# Nanobody substitutions against a DUF559 domain-containing protein

The target was a bacterial DUF559 domain-containing protein.

Target sequence: MTQLYNKDSEKEKRRLLRQNITKCETLLWEKLRDRQLENCKFRRQYSVDKFVIDFYSPELRLAIEIDGESHFEKGAVEYDKARQEFIESAKITFIRFTNNDVYGNFSGVLESIAEKIRELRE

Starting nanobody, numbered sequentially along the chain: QVQLVETGGGLVQAGGSLRLSCATSGFTVSNYPVGWYRQAPGKERELVASISVVGITEYADSVKGRFTISRDNAKNTISLEMNSLKPDDTAVYYCNIELYYFTGEENWGQGTQVTVSS

Folding the sequences together gives this model.
Amino acid sequence: MTQLYNKDSEKEKRRLLRQNITKCETLLWEKLRDRQLENCKFRRQYSVDKFVIDFYSPELRLAIEIDGESHFEKGAVEYDKARQEFIESAKITFIRFTNNDVYGNFSGVLESIAEKIRELRE
Amino acid sequence: QVQLVETGGGLVQAGGSLRLSCATSGFTVSNYPVGWYRQAPGKERELVASISVVGITEYADSVKGRFTISRDNAKNTISLEMNSLKPDDTAVYYCNIELYYFTGEENWGQGTQVTVSS
């Protein structure tokens, strides 16, 4: 009983998180597109090998992702390991934000990206 | 490459306090959400506290109000202030970036033991 109920609740939670991820990605893209942030070109949903990166700058090898899953859920670790191993081999700098970062401190998200762009350009 | 060294654990009476510290190298702590995990015997490792790139903190329900995570980006360190400790908090505590392994190797440190006696 309890185990089955918890599984159904987790499915619904994951669905709502994905919906919020899409909205958060749209919000961020509206500020990244057209070189709006530090004159840096980003591509959306960029495919590298078998992996897709939410936002990627080829100039800087800078990847940005918004993770909609709760920090307290496990289950993506094996997939994340494979992605991280590939990203490291390609020397990609990676920044990861959450839905809460975008909704709760969007200006901080933009400033963190801007600072990283400036660092990578040195 | 990535190194994580946890310190500050020990034996403490229920109701007591401890402060854990994590020295990190091989990555820039300010680029990643980072967290403290714990693993009790016979249980899976669980995230108990996290702090995002922009400073938003989250806590497991079992530690809310008692634990405080912080980060010092200049020193590349992560801290966990633990107050009002309970026997159920007994575990080995680990720090890590929340979502990734960098090298394809396990990059967990040895952890620091926290034992809370009643």

All structures and effects reported here come from computational prediction, not measurement.

## Y100->M + F102->L

This CDR3 mutant ranked about level with the starting design, which remained the incumbent. Y100 had packed against the target's Q84 and R96, whereas methionine only grazed V77 and D80. Leucine gave up F102's faint contact with target Q84, and the binder's E106 lost its salt bridge to K81. Apparently neither aromatic ring was essential.

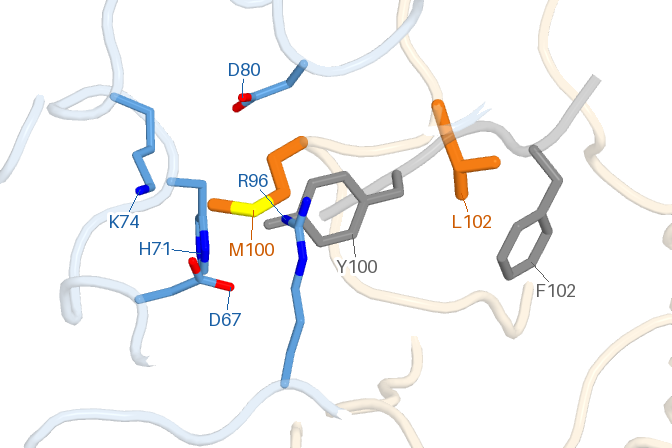
Y100->M + F102->L near target D80 and R96, with the old binder overlaid on the new pose; old side chains are gray, new ones orange and target residues blue. In every panel, a dashed line is a polar contact in that particular model; the text counts only contacts that most of the models share.

## P33->K + V54->R

The pair was predicted to bind far more weakly. In CDR1, P33 had rested on the target's R96, while V54 in CDR2 had occupied a largely nonpolar patch formed by target F97, D101, N105, G108 and V109. Long, positive side chains seem poorly suited to either site, but the mutant could not be placed reliably, so the cause remained uncertain.

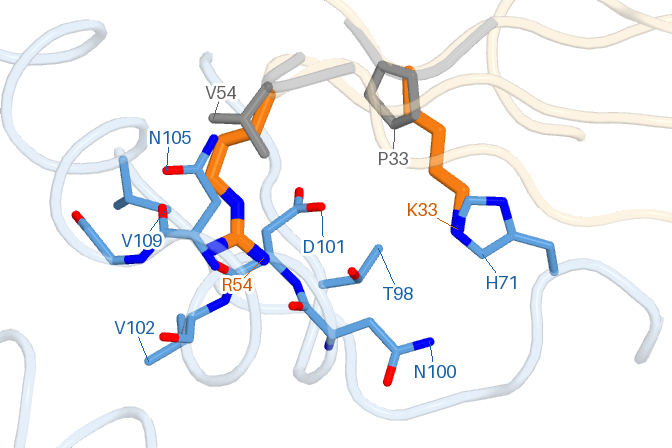
P33->K + V54->R overlaid on the earlier pose, near target T98, D101, N105 and V109.

## S52->T + V54->P

These CDR2 substitutions ranked far higher and gave a new incumbent. Threonine kept serine's hydrogen bond to the target's D101 and added packing against it. Proline retained valine's contacts with target F97, D101, G108 and V109, while the binder's I56 took over N105. Framework contacts with target F72 lapsed. A snugger, stiffer loop could explain the gain, though the two contributions were not separated.

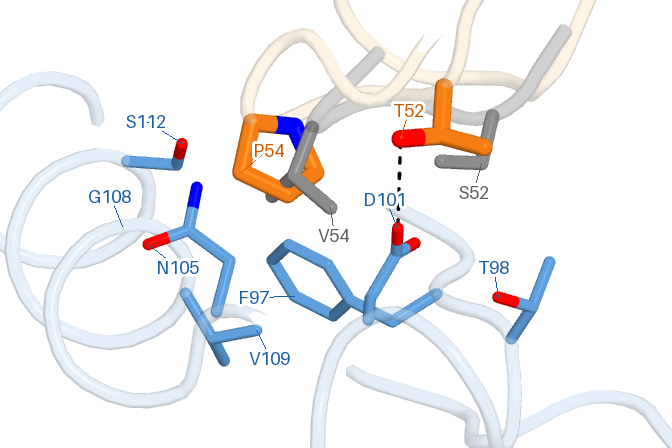
S52->T + V54->P beside target F97, D101, G108 and V109.

## I56->N + L99->M

Predicted binding became tighter, and both substitutions were carried forward. I56 had simply packed on the target's N105; asparagine preserved that contact and hydrogen-bonded to both N105 and D101. An amide plausibly suited this polar rim better than a hydrocarbon. In CDR3, methionine also firmed up leucine's glancing contact with target D67, so either substitution may have helped.

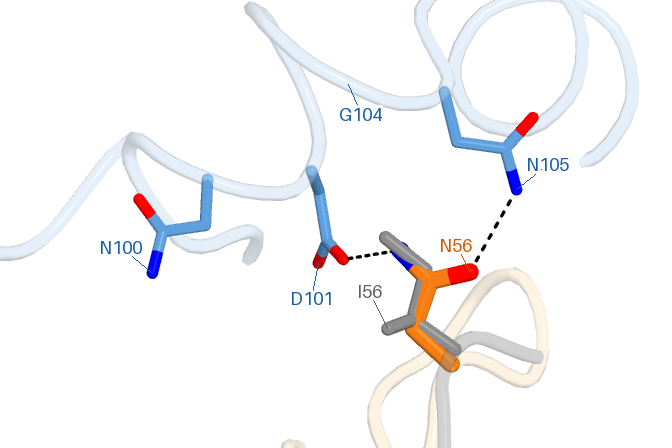
I56->N beside target D101 and N105.

## V34->M + E98->D + Y100->G + F102->L

Together these ranked higher, and the mutant became the incumbent. E98 had lacked a persistent partner, but the shorter aspartate formed a salt bridge with the target's R96, despite lying near the like-charged D67. Glycine surrendered Y100's packing on target S70 and D80, and leucine exchanged F102's packing on Q84 for light contacts. The binder's residue 34 made no lasting contact in either form. The salt bridge and a more flexible CDR3 were both plausible contributors.

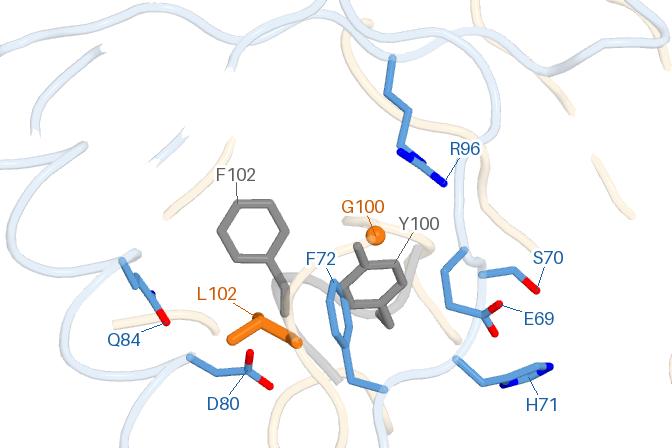
Y100->G + F102->L near target S70, F72, D80, Q84 and R96.

## N56->D + Y101->F

This mutant was predicted to bind much worse, and its pose shifted. Aspartate kept the hydrogen bond to the target's N105 but lost the one to D101, as might be expected when two carboxylates meet. The ring at binder position 101 moved from target F72 and R83 to D80, Q84 and R96. Elsewhere, the binder's T52 lost its bond to D101, and P33 came away from R96 and T98.

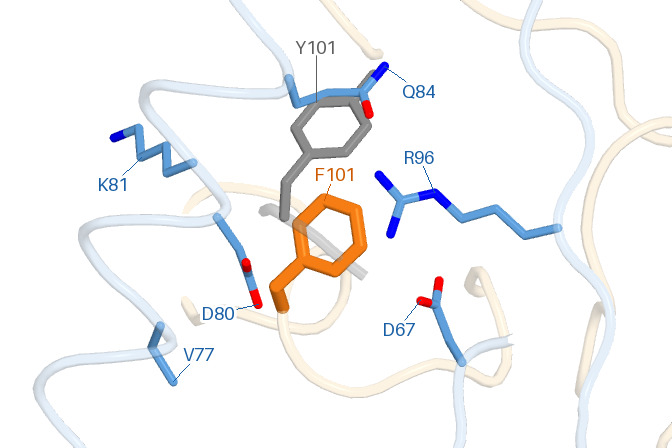
Y101->F near target D80, Q84 and R96, with the old binder overlaid on the new pose.

## Y101->F + E106->Y

The ranking hardly moved, so the incumbent stayed. Phenylalanine left the tyrosine's site on target F72 and R83 and packed on Q84, I87 and F94, a reasonable home for a nonpolar ring. Binder residue 106 only brushed target K81 before and after. Since Y101->F was tolerated here, N56->D became the likelier cause of the previous loss.

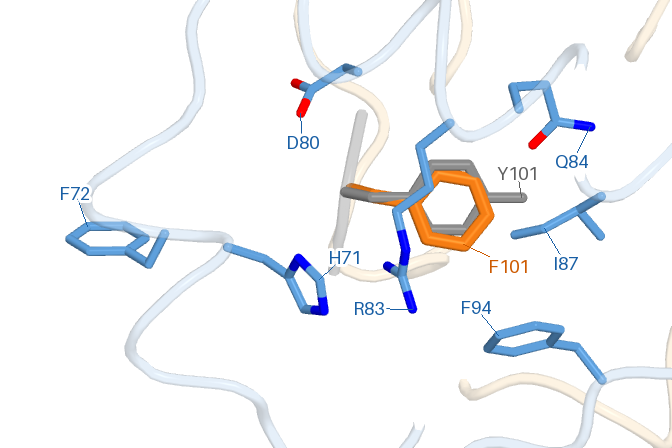
Y101->F among target F72, R83, Q84, I87 and F94.

## M99->V + G100->K

A far lower ranking followed these CDR3 substitutions. M99 and G100 had only skimmed the target's R96, and neither replacement found a stable partner. The larger effect was indirect: the pose moved, and the binder's D98 lost its salt bridge to R96. A branched residue followed by the loss of glycine may have disfavored the loop shape that positioned D98.

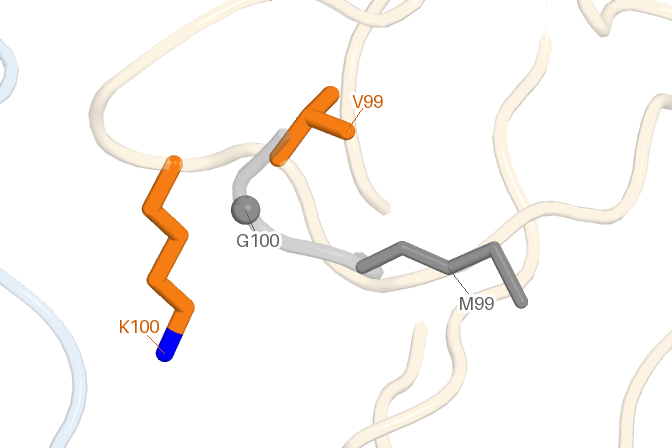
M99->V + G100->K, with the old binder overlaid on the new pose and no target residue close enough to draw.

## P54->T + G100->T

With two new threonines, the nanobody was predicted to bind much more weakly. T54 hydrogen-bonded to the target's D101 and N105, but lost proline's packing on F97, and the binder's N56 lost its own bond to N105. T100 made no lasting contact, and the salt bridge from binder D98 to target R96 disappeared again. The new hydrogen bonds evidently did not compensate.

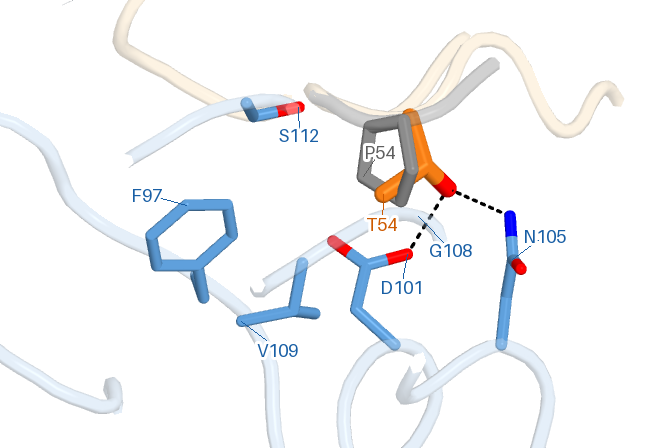
P54->T beside target F97, D101, N105 and V109.

## N31->E + T52->G

This combination ranked far below the incumbent. N31 in CDR1 had hydrogen-bonded to the target's F94 backbone and to K116, packed on I95, and paired backbone to backbone with R96. Glutamate kept that pairing and formed a salt bridge with K116, but lost the F94 and I95 contacts. Glycine removed T52's hydrogen bond and packing with target D101. One new ion pair seemed a poor exchange for these close-fitting interactions.

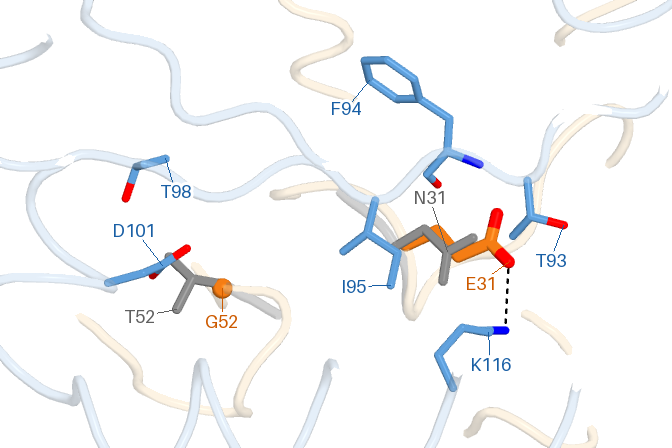
N31->E + T52->G near target F94, I95, D101 and K116.

## G100->Q + T103->E

Here too, predicted binding was much worse. Glutamine lost the glycine's slight contact with the target's R96, while glutamate, replacing a threonine with no regular partner, merely grazed target F72 and V77. These small differences did not explain the drop, although it fitted a preference for glycine at position 100 in this version of CDR3.

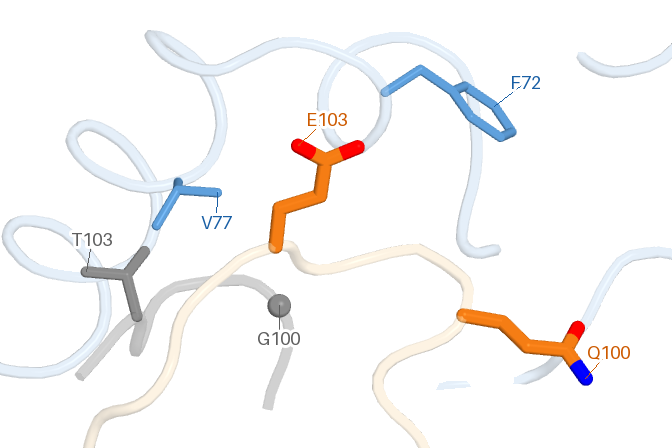
G100->Q + T103->E near target F72 and V77, with the old binder overlaid on the new pose.

## Y32->E + P54->A

The mutant fell far down the ranking and had no dependable binding pose. Y32 in CDR1 had lain against the target's F94 and R96, and P54 against F97, D101, G108 and V109. Glutamate removed an aromatic surface and alanine offered less nonpolar bulk, so packing may have suffered at both sites.

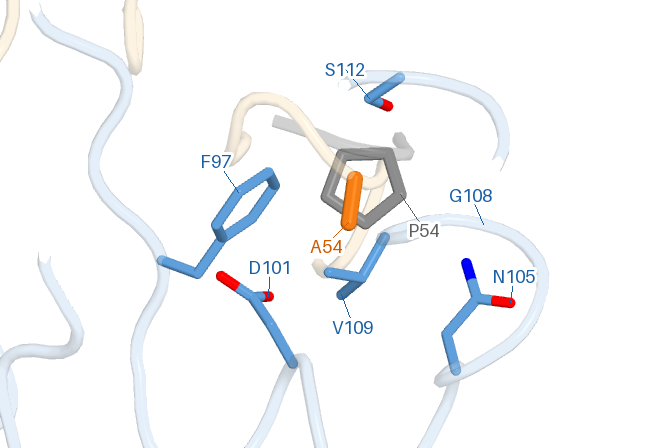
P54->A beside target F97, D101, G108 and V109.

## P54->F + N56->Y

Placing two aromatics in CDR2 gave far weaker predicted binding, again without a trustworthy pose. Proline had sat against the target helix at G108 and V109, where a phenyl ring may not have fitted. Tyrosine also removed the amide through which N56 had bonded to target D101 and N105. Crowding and lost polar contacts were both possible causes.

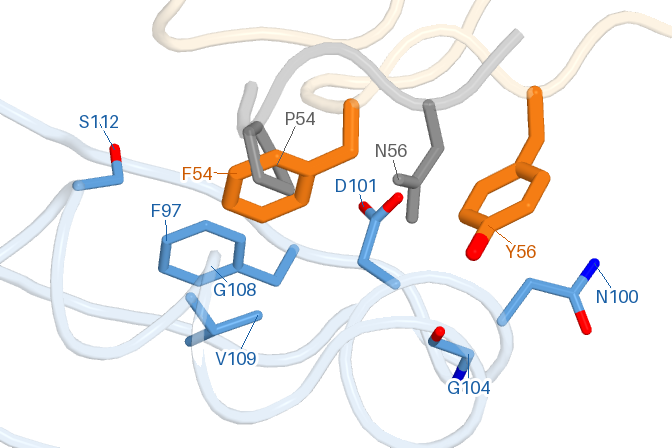
P54->F + N56->Y near target F97, D101, G108 and V109.

## P33->L + Y101->F

The prediction was for much worse binding. P33 had packed on the target's R96 and T98, whereas leucine kept only a marginal contact with T98. F101 lay against target R83, Q84, I87 and F94, much as it had when tolerated alongside E106->Y. That pointed toward P33->L, suggesting that proline's compact ring fitted here better than a longer side chain.

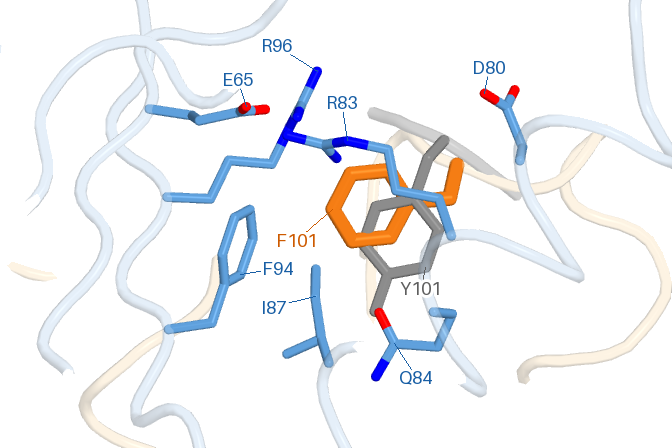
Y101->F against target R83, Q84, I87 and F94.

## Y101->N + E106->R

This mutant was predicted to bind more tightly and replaced the incumbent. Asparagine exchanged the tyrosine's packing on target F72 and R83 for contact with D80, while arginine lost glutamate's faint contact with K81 and found no steady partner. The gains appeared elsewhere: the binder's L102 formed a backbone hydrogen bond to target D80, and framework V2 packed on E88 and bonded to it through the backbone. The pair may have let the binder settle against this helix.

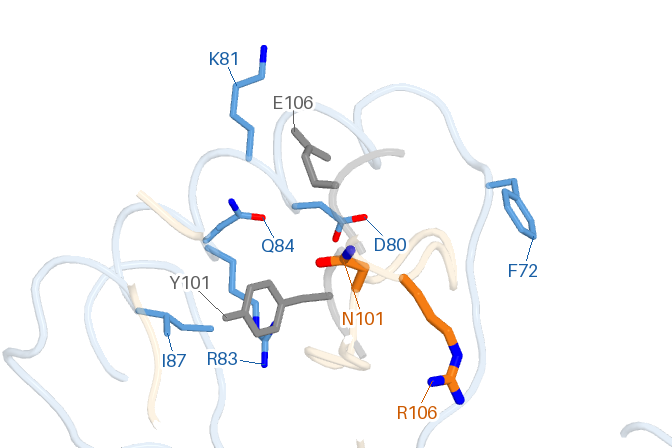
Y101->N + E106->R near target F72, D80, K81 and R83.

## T52->N + N56->K

These CDR2 substitutions ranked lower than the incumbent. Asparagine at 52 preserved both the hydrogen bond and the packing with the target's D101. Lysine, despite a charge complementary to D101, made no lasting contact and forfeited N56's bonds to D101 and N105, the more visible loss. The binder's P33 and P54 also lost contact with target T98 and D101, respectively.

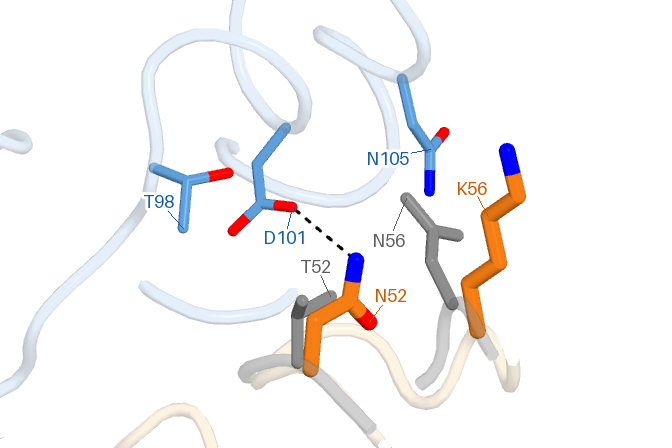
T52->N + N56->K near target T98, D101 and N105.

## G100->E + N107->H

Predicted binding was far weaker, with a displaced pose. G100 had lightly touched the target's R83 and R96; glutamate instead lay against the like-charged E69. Histidine lost the hydrogen bond from binder N107 to target Q84, and the binder's V2 detached from E88. Either substitution could have unsettled the arrangement along that helix.

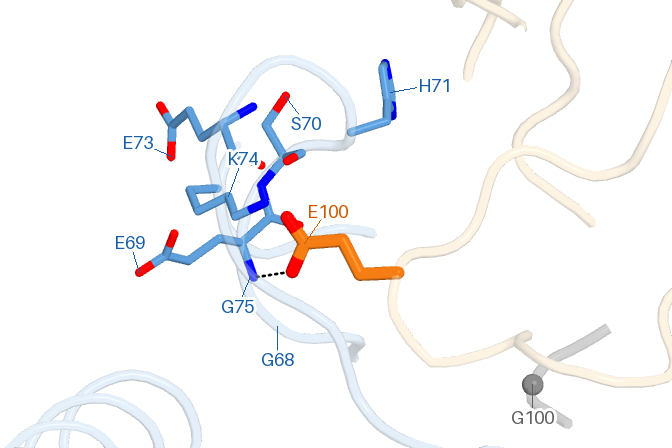
G100->E near target E69, S70 and H71, with the old binder overlaid on the new pose.

## The final design

The best design was the incumbent established by Y101->N + E106->R. It ranked far above the start, with a confidently predicted interface, and carried V34->M + S52->T + V54->P + I56->N + E98->D + L99->M + Y100->G + Y101->N + F102->L + E106->R.

Final sequence: QVQLVETGGGLVQAGGSLRLSCATSGFTVSNYPMGWYRQAPGKERELVASITVPGNTEYADSVKGRFTISRDNAKNTISLEMNSLKPDDTAVYYCNIDMGNLTGERNWGQGTQVTVSS

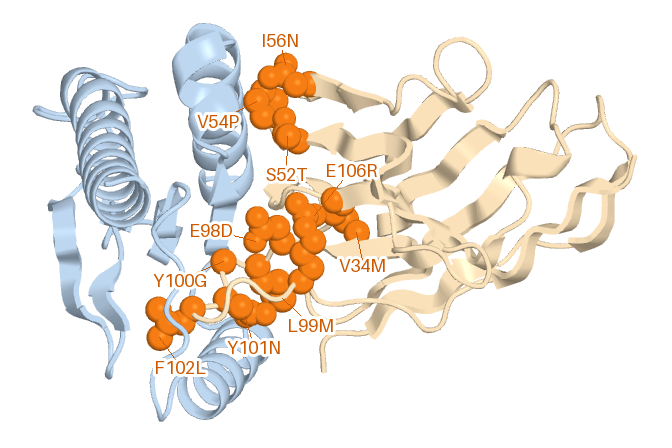
The final complex, with the target pale blue, the binder pale orange and side chains that differ from the start as orange spheres.

## What this target wants from a binder

The predictions favored close packing and short polar side chains along the target's strand from F94 to F97. Binder N31 bonded to the strand's backbone and to K116, Y32 and P33 packed on R96, and V53 covered I95 and F97. An aspartate at binder position 98 supplied the salt bridge to R96.

At the target's F97, G108 and V109, the preferred residue was compact and nonpolar: proline at binder position 54, with valine also workable. Beside it, target D101 and N105 were best served by hydrogen bonds from T52 and a neutral amide at 56.

The target helix from A76 to E88 was engaged by the binder's V2, M99, N101, L102, T103 and N107, often through backbone hydrogen bonds. Aromatics at binder positions 100 to 102 were dispensable.

The predictions argued against replacing either proline, introducing charge or an aromatic ring at 56, or trading N31 and Y32 for glutamate. Tyrosine and methionine were tolerated at 100 in the starting loop, but once CDR3 had been remodelled, every mutant that replaced G100 ranked far lower. Because substitutions always came in combination, these preferences for individual positions remain inferences.